# A minibinder against a death domain-containing protein

The target was a death domain-containing protein from *Amphimedon queenslandica*.

Target sequence: MAEGHQLNTYIRDLNTVLSNLSHFPKDKWRSFGLEAGLYEPTLSAIEANHRGDVEGCFRECVSLWLKKKDGVDKKGAPTWLRLGDILEEIGEKDLADEIRRHG

Starting binder: SMSPEDLYLYFYNLDHLALLREWAEEIREEMRENQREIEENRRQGGSQQRQQELEQEQRELQQNLQNTLRWIQEVEQKIAALA

The two are predicted to dock like this:
């Protein structure tokens, strides 16, 4: 069992991830989704569905990432360490350091 | 008739709805497991702190389920509006 701590609690992982990202600037949701590996048409659909509701957009990005939409897991499994890498790449280094300590 | 943009969004929302239904079922499964833990802790005379933690988790799961079901309704409405 090489991934004994994979995000195996679909609900606990989603809610736990979102609670640990409460300080994430949600208006950067599109940058987050793009770095995670979501395709531009996916990001456009998220925006079309939520128009201006950045909290909803970000929640949807995280949910799709955890469910491996668009094959995002090819850039790395959805782990705490991968989340930290995404956050660092989009300029959220302090949060990335906090997130990596979770893993 | 649907524009190309509306057609894309229609199928995106169908896929999104399927994922949300998976999330809702996962929440229900977690709630069933958590309820079993609540009952087992009570049967074994487990700590009151453990009991309170489990009951708090159940309330959070119930809220998450309701939020997910509301999200499902929103997506169903978007699909209906595009059809």
């Amino acid at each position: 069992m090489a991934e004994g701590h994979q995000l195996n609690t679909y609900i606990r992982d989603l809610n736990t991830v979102l609670s640990n990202l409460s300080h994430f600037p949600k208006d950067k949701w599109r940058s987050f989704g793009l770095e995670a590996g979501l395709y531009e048409p996916t990001l456009s659909a998220i925006e079309a569905n939520h128009r201006g509701d950045v909290e909803g957009c970000f929640r949807e990005c995280v949910s799709l990432w955890l469910k491996k939409k668009d094959g995002v897991d090819k850039k790395g499994a959805p782990t705490w360490l991968r989340l930290g890498d995404i956050l660092e790449e989009i300029g959220e280094k302090d949060l990335a350091d906090e997130i990596r300590r979770h893993g | 008739s649907m524009s190309p943009e509306d057609l894309y969004l229609y199928f995106y929302n169908l896929d999104h709805l399927a994922l949300l239904r998976e999330w809702a079922e996962e929440i229900r499964e977690e709630m069933r497991e958590n309820q079993r833990e609540i009952e087992e802790n009570r049967r074994q005379g487990g700590s009151q702190q453990r009991q309170q933690e489990l009951e708090q988790e159940q309330r959070e799961l119930q809220q998450n389920l309701q939020n997910t079901l509301r999200w499902i309704q929103e997506v169903e409405q978007k699909i209906a509006a595009l059809a």

All structures and binding changes came from computational prediction, not from measurement.

## The surface from target N49 to K67

The first candidate was E22->N/E57->D/K78->A. Binder E22 had formed a salt bridge with target K67, E57 had grazed target R12, and K78 had hydrogen-bonded to the backbone of target N49. Put simply, the replacements made the binder stick less tightly in the prediction. Both bonds disappeared, probably because the shorter side chains lacked the necessary charge and reach. The starting binder remained the template, the best design so far on which each candidate was built.

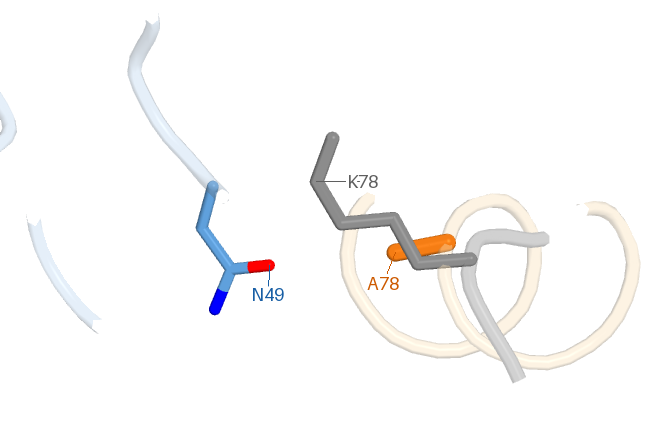
K78->A near target N49, with the old side chain gray, the new one orange and target residues blue. Here and below, any dashes link polar atoms that lie close in one sampled model; some don't hold up in repeat predictions, and the text doesn't count them.

In Y8->D/N13->H/I27->T, the original residues had touched target P41, N49 and I11, respectively. The replacements left the predicted hold far looser than the template's. No reliable bound arrangement emerged, so lost nonpolar packing was only a possible cause.

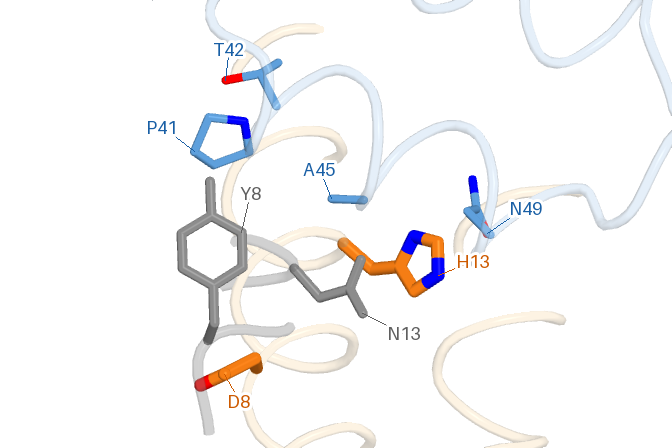
N13->H and Y8->D near target P41, T42, A45 and N49.

## Around target Y10, N15 and K67

N64->Q lengthened a side chain that had hydrogen-bonded to target N15. With this replacement, the modelled complex stayed about as stable as before, and the template was retained. Glutamine lay against N15 without the bond, suggesting that the bond contributed little.

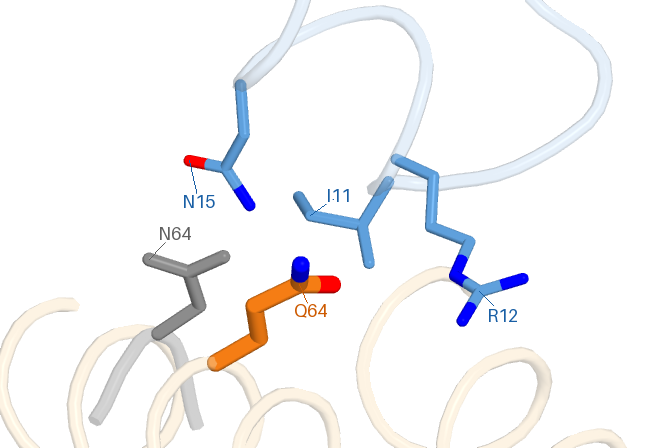
N64->Q near target I11, R12 and N15.

E26->L/W71->K replaced a glutamate that had met target Y10 and K67, and a tryptophan resting on target R59, E60 and S63. Compared with the template, this candidate showed a large loss of predicted affinity. It could not be placed dependably, but removing a salt bridge and a broad aromatic surface may both have mattered.

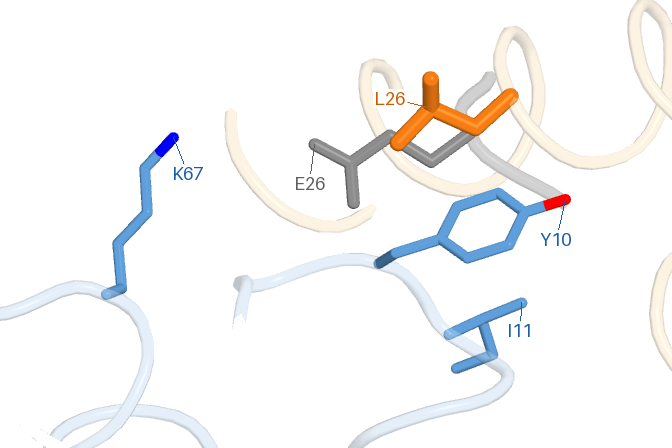
E26->L near target Y10, I11 and K67.

Consider L19->W/K78->Y, at positions that had touched target K67 and N49, respectively: it worsened predicted binding. Binder W19 added contact with target S63, and Y78 hydrogen-bonded to target H50. However, target K67 exchanged its salt bridge to binder E22 for one to D15 and lost contact with binder W23, so the bulky new ring may have disturbed its neighbours.

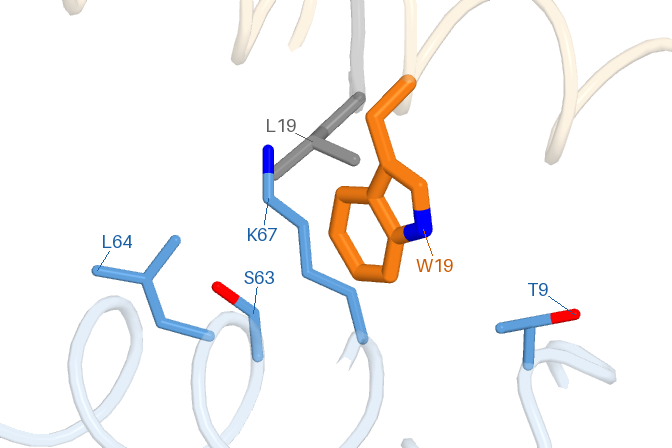
L19->W near target T9, S63, L64 and K67.

## The helical face at target A45 and E60

Before Y12->I/I27->M, binder Y12 had covered target A45 and L64 and hydrogen-bonded to target E60, while I27 had touched target I11. Adding these replacements was predicted to make binding far weaker. No trustworthy arrangement resulted. Losing tyrosine's ring and hydroxyl was a plausible cause, though neither replacement was tested alone.

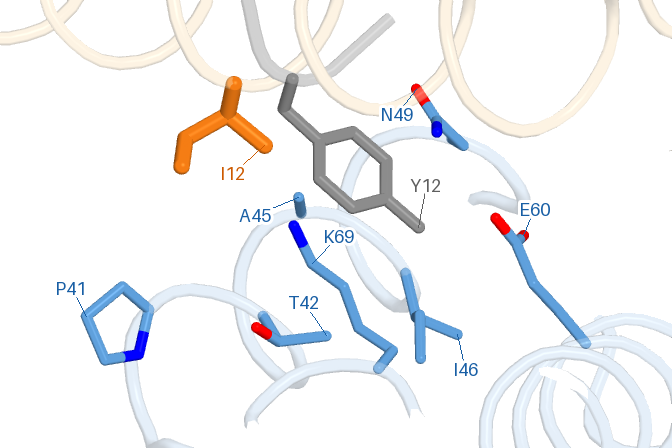
Y12->I near target residues including A45, N49 and E60.

H16->L/E30->M replaced a histidine lying against target E60 and a glutamate skimming target R12. Put simply, the pair made the modelled binder stick more tightly, and it became the template. Binder L16 only brushed target N49, E60 and L64, and M30 still skimmed R12, so the contacts did not explain the gain.

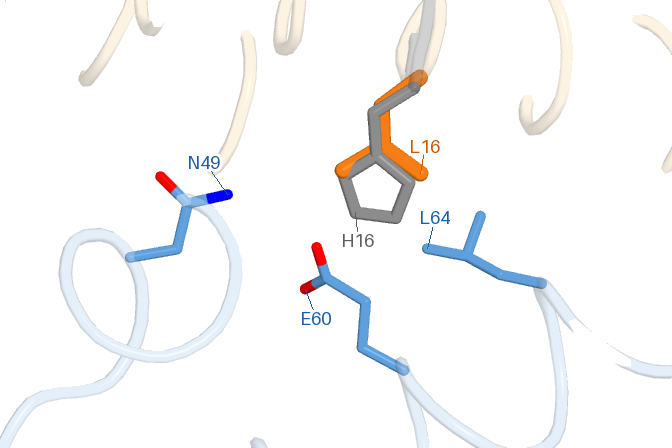
H16->L near target N49, E60 and L64.

Next came L9->D/N13->H/I27->L. Binder L9 had rested on target A45 and A48, N13 had hydrogen-bonded to target N49, and I27 now had no regular partner. The replacements left the computed hold far looser than the template's, with no dependable placement. A carboxylate probably suited the two alanines poorly, although the other replacements could have contributed.

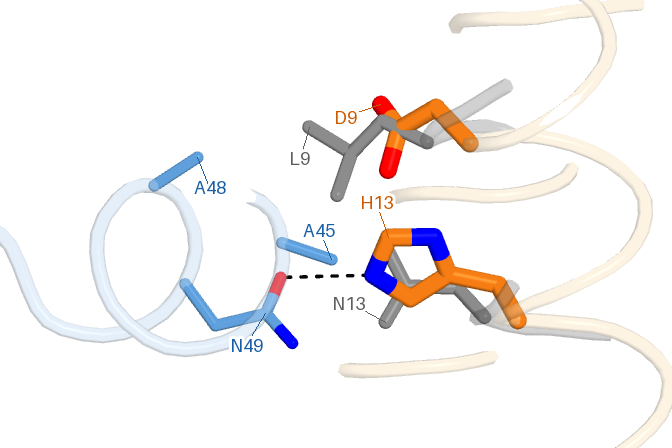
L9->D and N13->H near target A45, A48 and N49.

## Target I11 to N15 and the adjoining surface

T68->I altered a residue with no lasting target contact. The predicted complex stayed about as strong as before, and the replacement was not kept. Isoleucine reached target I11, but that nonpolar contact apparently added little.

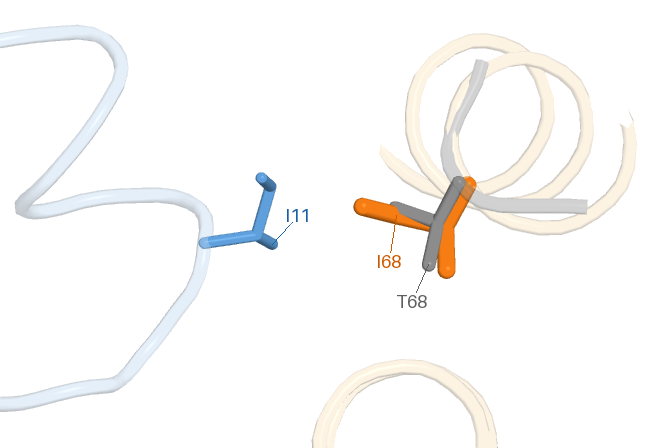
T68->I near target I11.

Before W23->F/M30->E/N64->H, binder W23 had lain against target L14 and K67, M30 had grazed target R12, and N64 had hydrogen-bonded to target N15. Compared with the template, this candidate showed a gain in predicted affinity and was carried forward. F23 met target Y10, I11 and K67, the restored E30 leaned on target R12, and H64 rested on target N15. The smaller ring may have fitted better, or glutamate may have suited the nearby arginine, but their effects could not be separated.

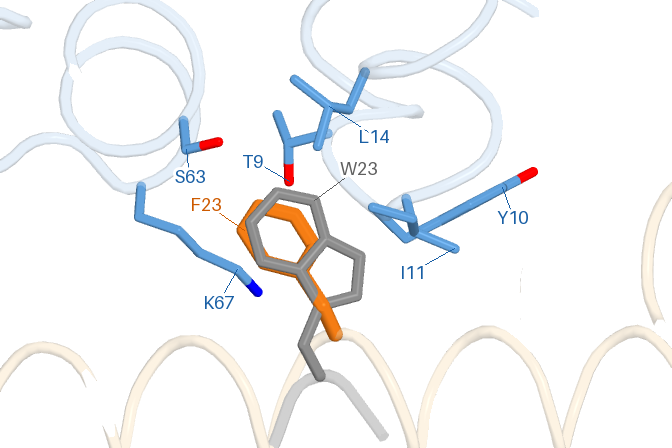
W23->F near target Y10, I11, L14, S63 and K67.

Consider W71->S/K78->I, which removed a ring lying on target R59 and E60 and a lysine bonded to target N49. It worsened predicted binding. Serine scarcely reached R59, isoleucine touched N49 without a hydrogen bond, and the binder shifted, bringing its E30 near the like-charged target D13. The second helix had probably lost support.

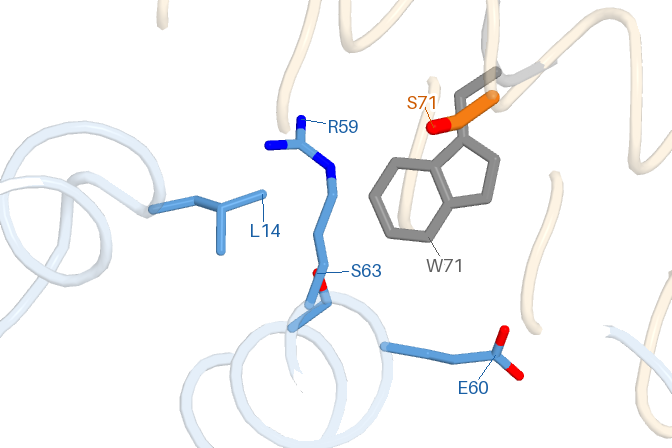
W71->S near target L14, R59, E60 and S63.

T68->Y replaced a threonine that, in this template, just brushed target I11. Adding it was predicted to make binding far tighter, and this candidate became the template. Tyrosine hydrogen-bonded to target D13 and to the backbone of target L14, against which it also packed. Binder H64 gained a bond to D13, while F23 traded target Y10 and I11 for L14 and L66. A long ring with a polar tip apparently supplied both packing and bonding, which isoleucine could not.

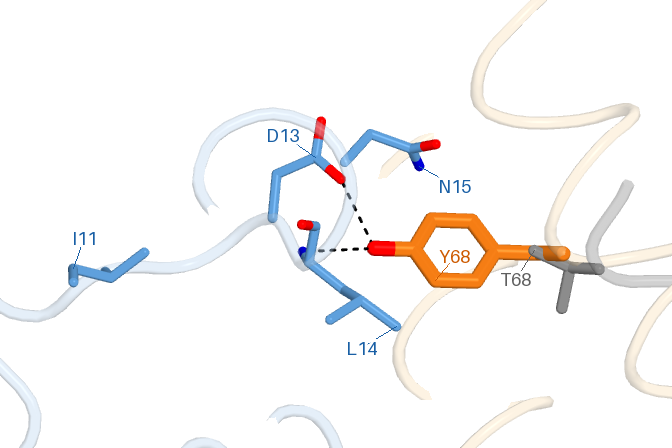
T68->Y near target I11, D13, L14 and N15.

## The target's alanine patch and D13 loop

Before L9->F/H64->I/Y68->S, binder L9 had covered target A45 and A48, and H64 and Y68 had both bonded to target D13. Put simply, the replacements made the binder stick far less tightly in the prediction. F9 added contact with target N49, but the binder shifted and both bonds to D13 vanished. Their loss was a likely cause, since isoleucine's side chain could not hydrogen-bond and serine seemed too short.

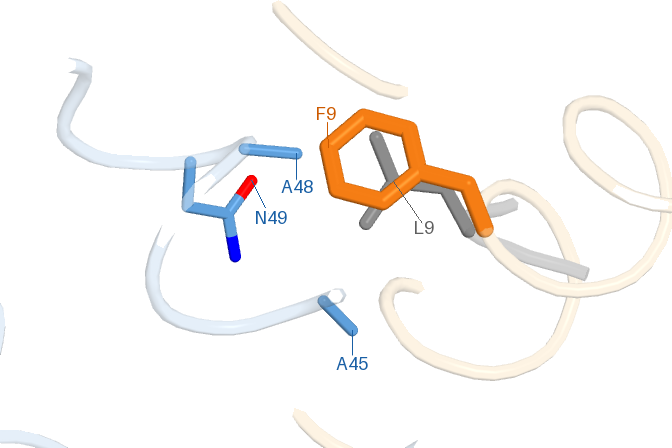
L9->F near target A45, A48 and N49.

L9->W/Y68->F enlarged the residue on the same target alanines and removed the hydroxyl bonded to target D13 and L14. It left the predicted hold far looser than the template's. Without a credible bound structure, crowding at binder position 9 could not be distinguished from lost bonding at position 68.

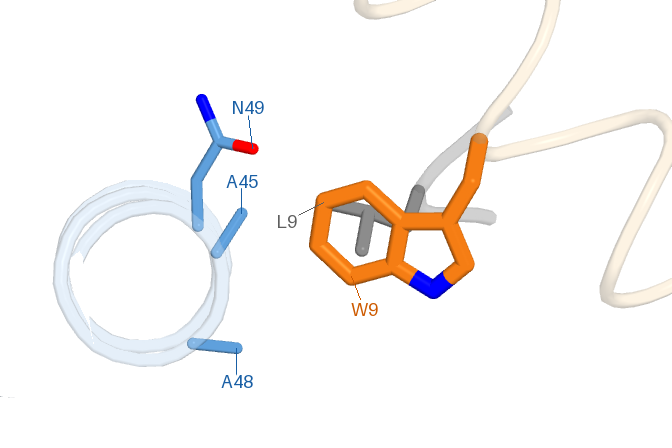
L9->W near target A45, A48 and N49.

## The patch of target L14, L18 and R59

W71->N replaced a ring that now lay against target L14, L18 and R59. Owing to this replacement alone, the modelled complex weakened greatly. Asparagine hardly reached R59, and binder H64 lost its bond to target D13, suggesting that tryptophan both covered the leucines and steadied the helix.

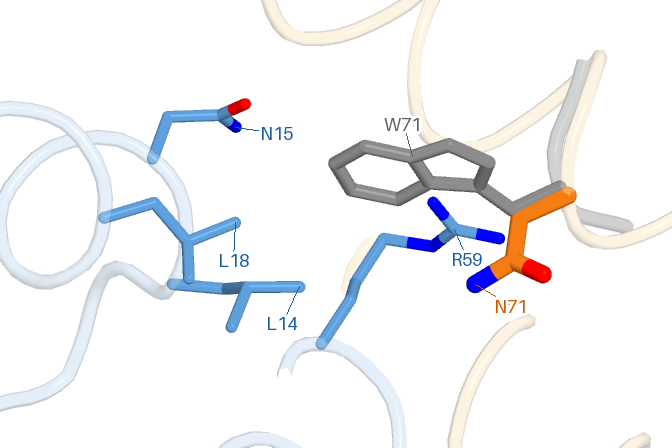
W71->N near target L14, N15, L18 and R59.

W71->V removed the same ring from that patch. Compared with the template, this candidate showed a large loss of predicted affinity. Valine merely grazed target R59, and the bond between binder H64 and target D13 again disappeared. Nonpolar character without size was apparently insufficient.

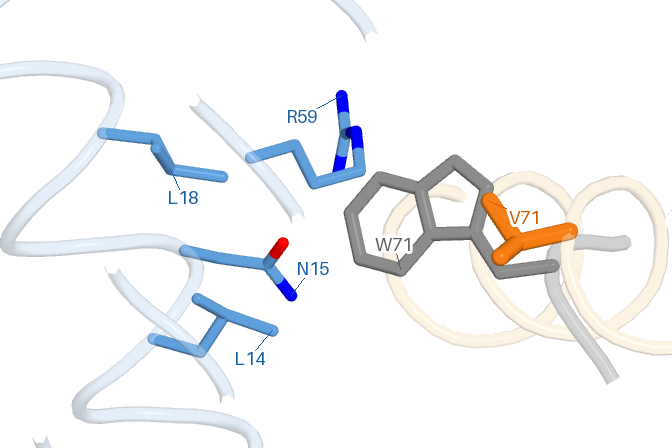
W71->V near target L14, N15, L18 and R59.

## The whole interface

The best design carried H16->L/W23->F/N64->H/T68->Y and was predicted to bind far more tightly than the starting binder.

Final binder: SMSPEDLYLYFYNLDLLALLREFAEEIREEMRENQREIEENRRQGGSQQRQQELEQEQRELQQHLQNYLRWIQEVEQKIAALA

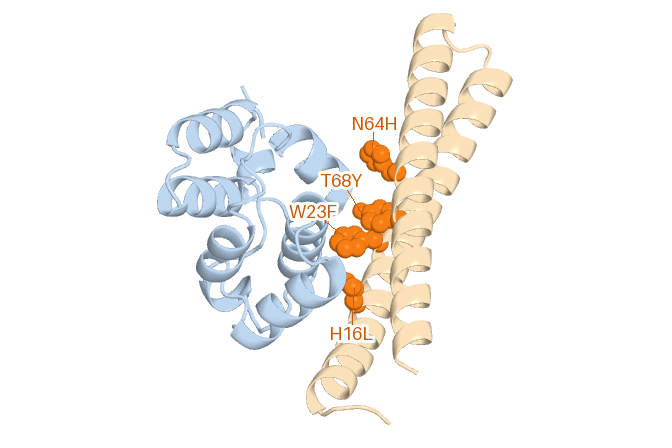
The final complex, with the target pale blue, the binder pale orange and side chains that differ from the start as orange spheres.

The predictions most clearly favored two large aromatic residues on the binder's second helix: tyrosine at 68, bonding to target D13 and the L14 backbone, and tryptophan at 71, covering target L14, L18 and R59. Binder H64 and K78 flanked them with hydrogen bonds to target D13 and N49.

On the first helix, the evidence came only from combined replacements. It favored leucine at 9 against the target alanines, Y12 and N13 bonding to target E60 and N49, leucine at 16, phenylalanine at 23, and glutamates at 22 and 26 paired with target K67.

The predictions argued against shrinking binder W71, and against combinations that removed Y68, put charge or aromatic bulk at position 9, or broke the salt bridges to target K67. An extra contact alone did not ensure tighter predicted binding.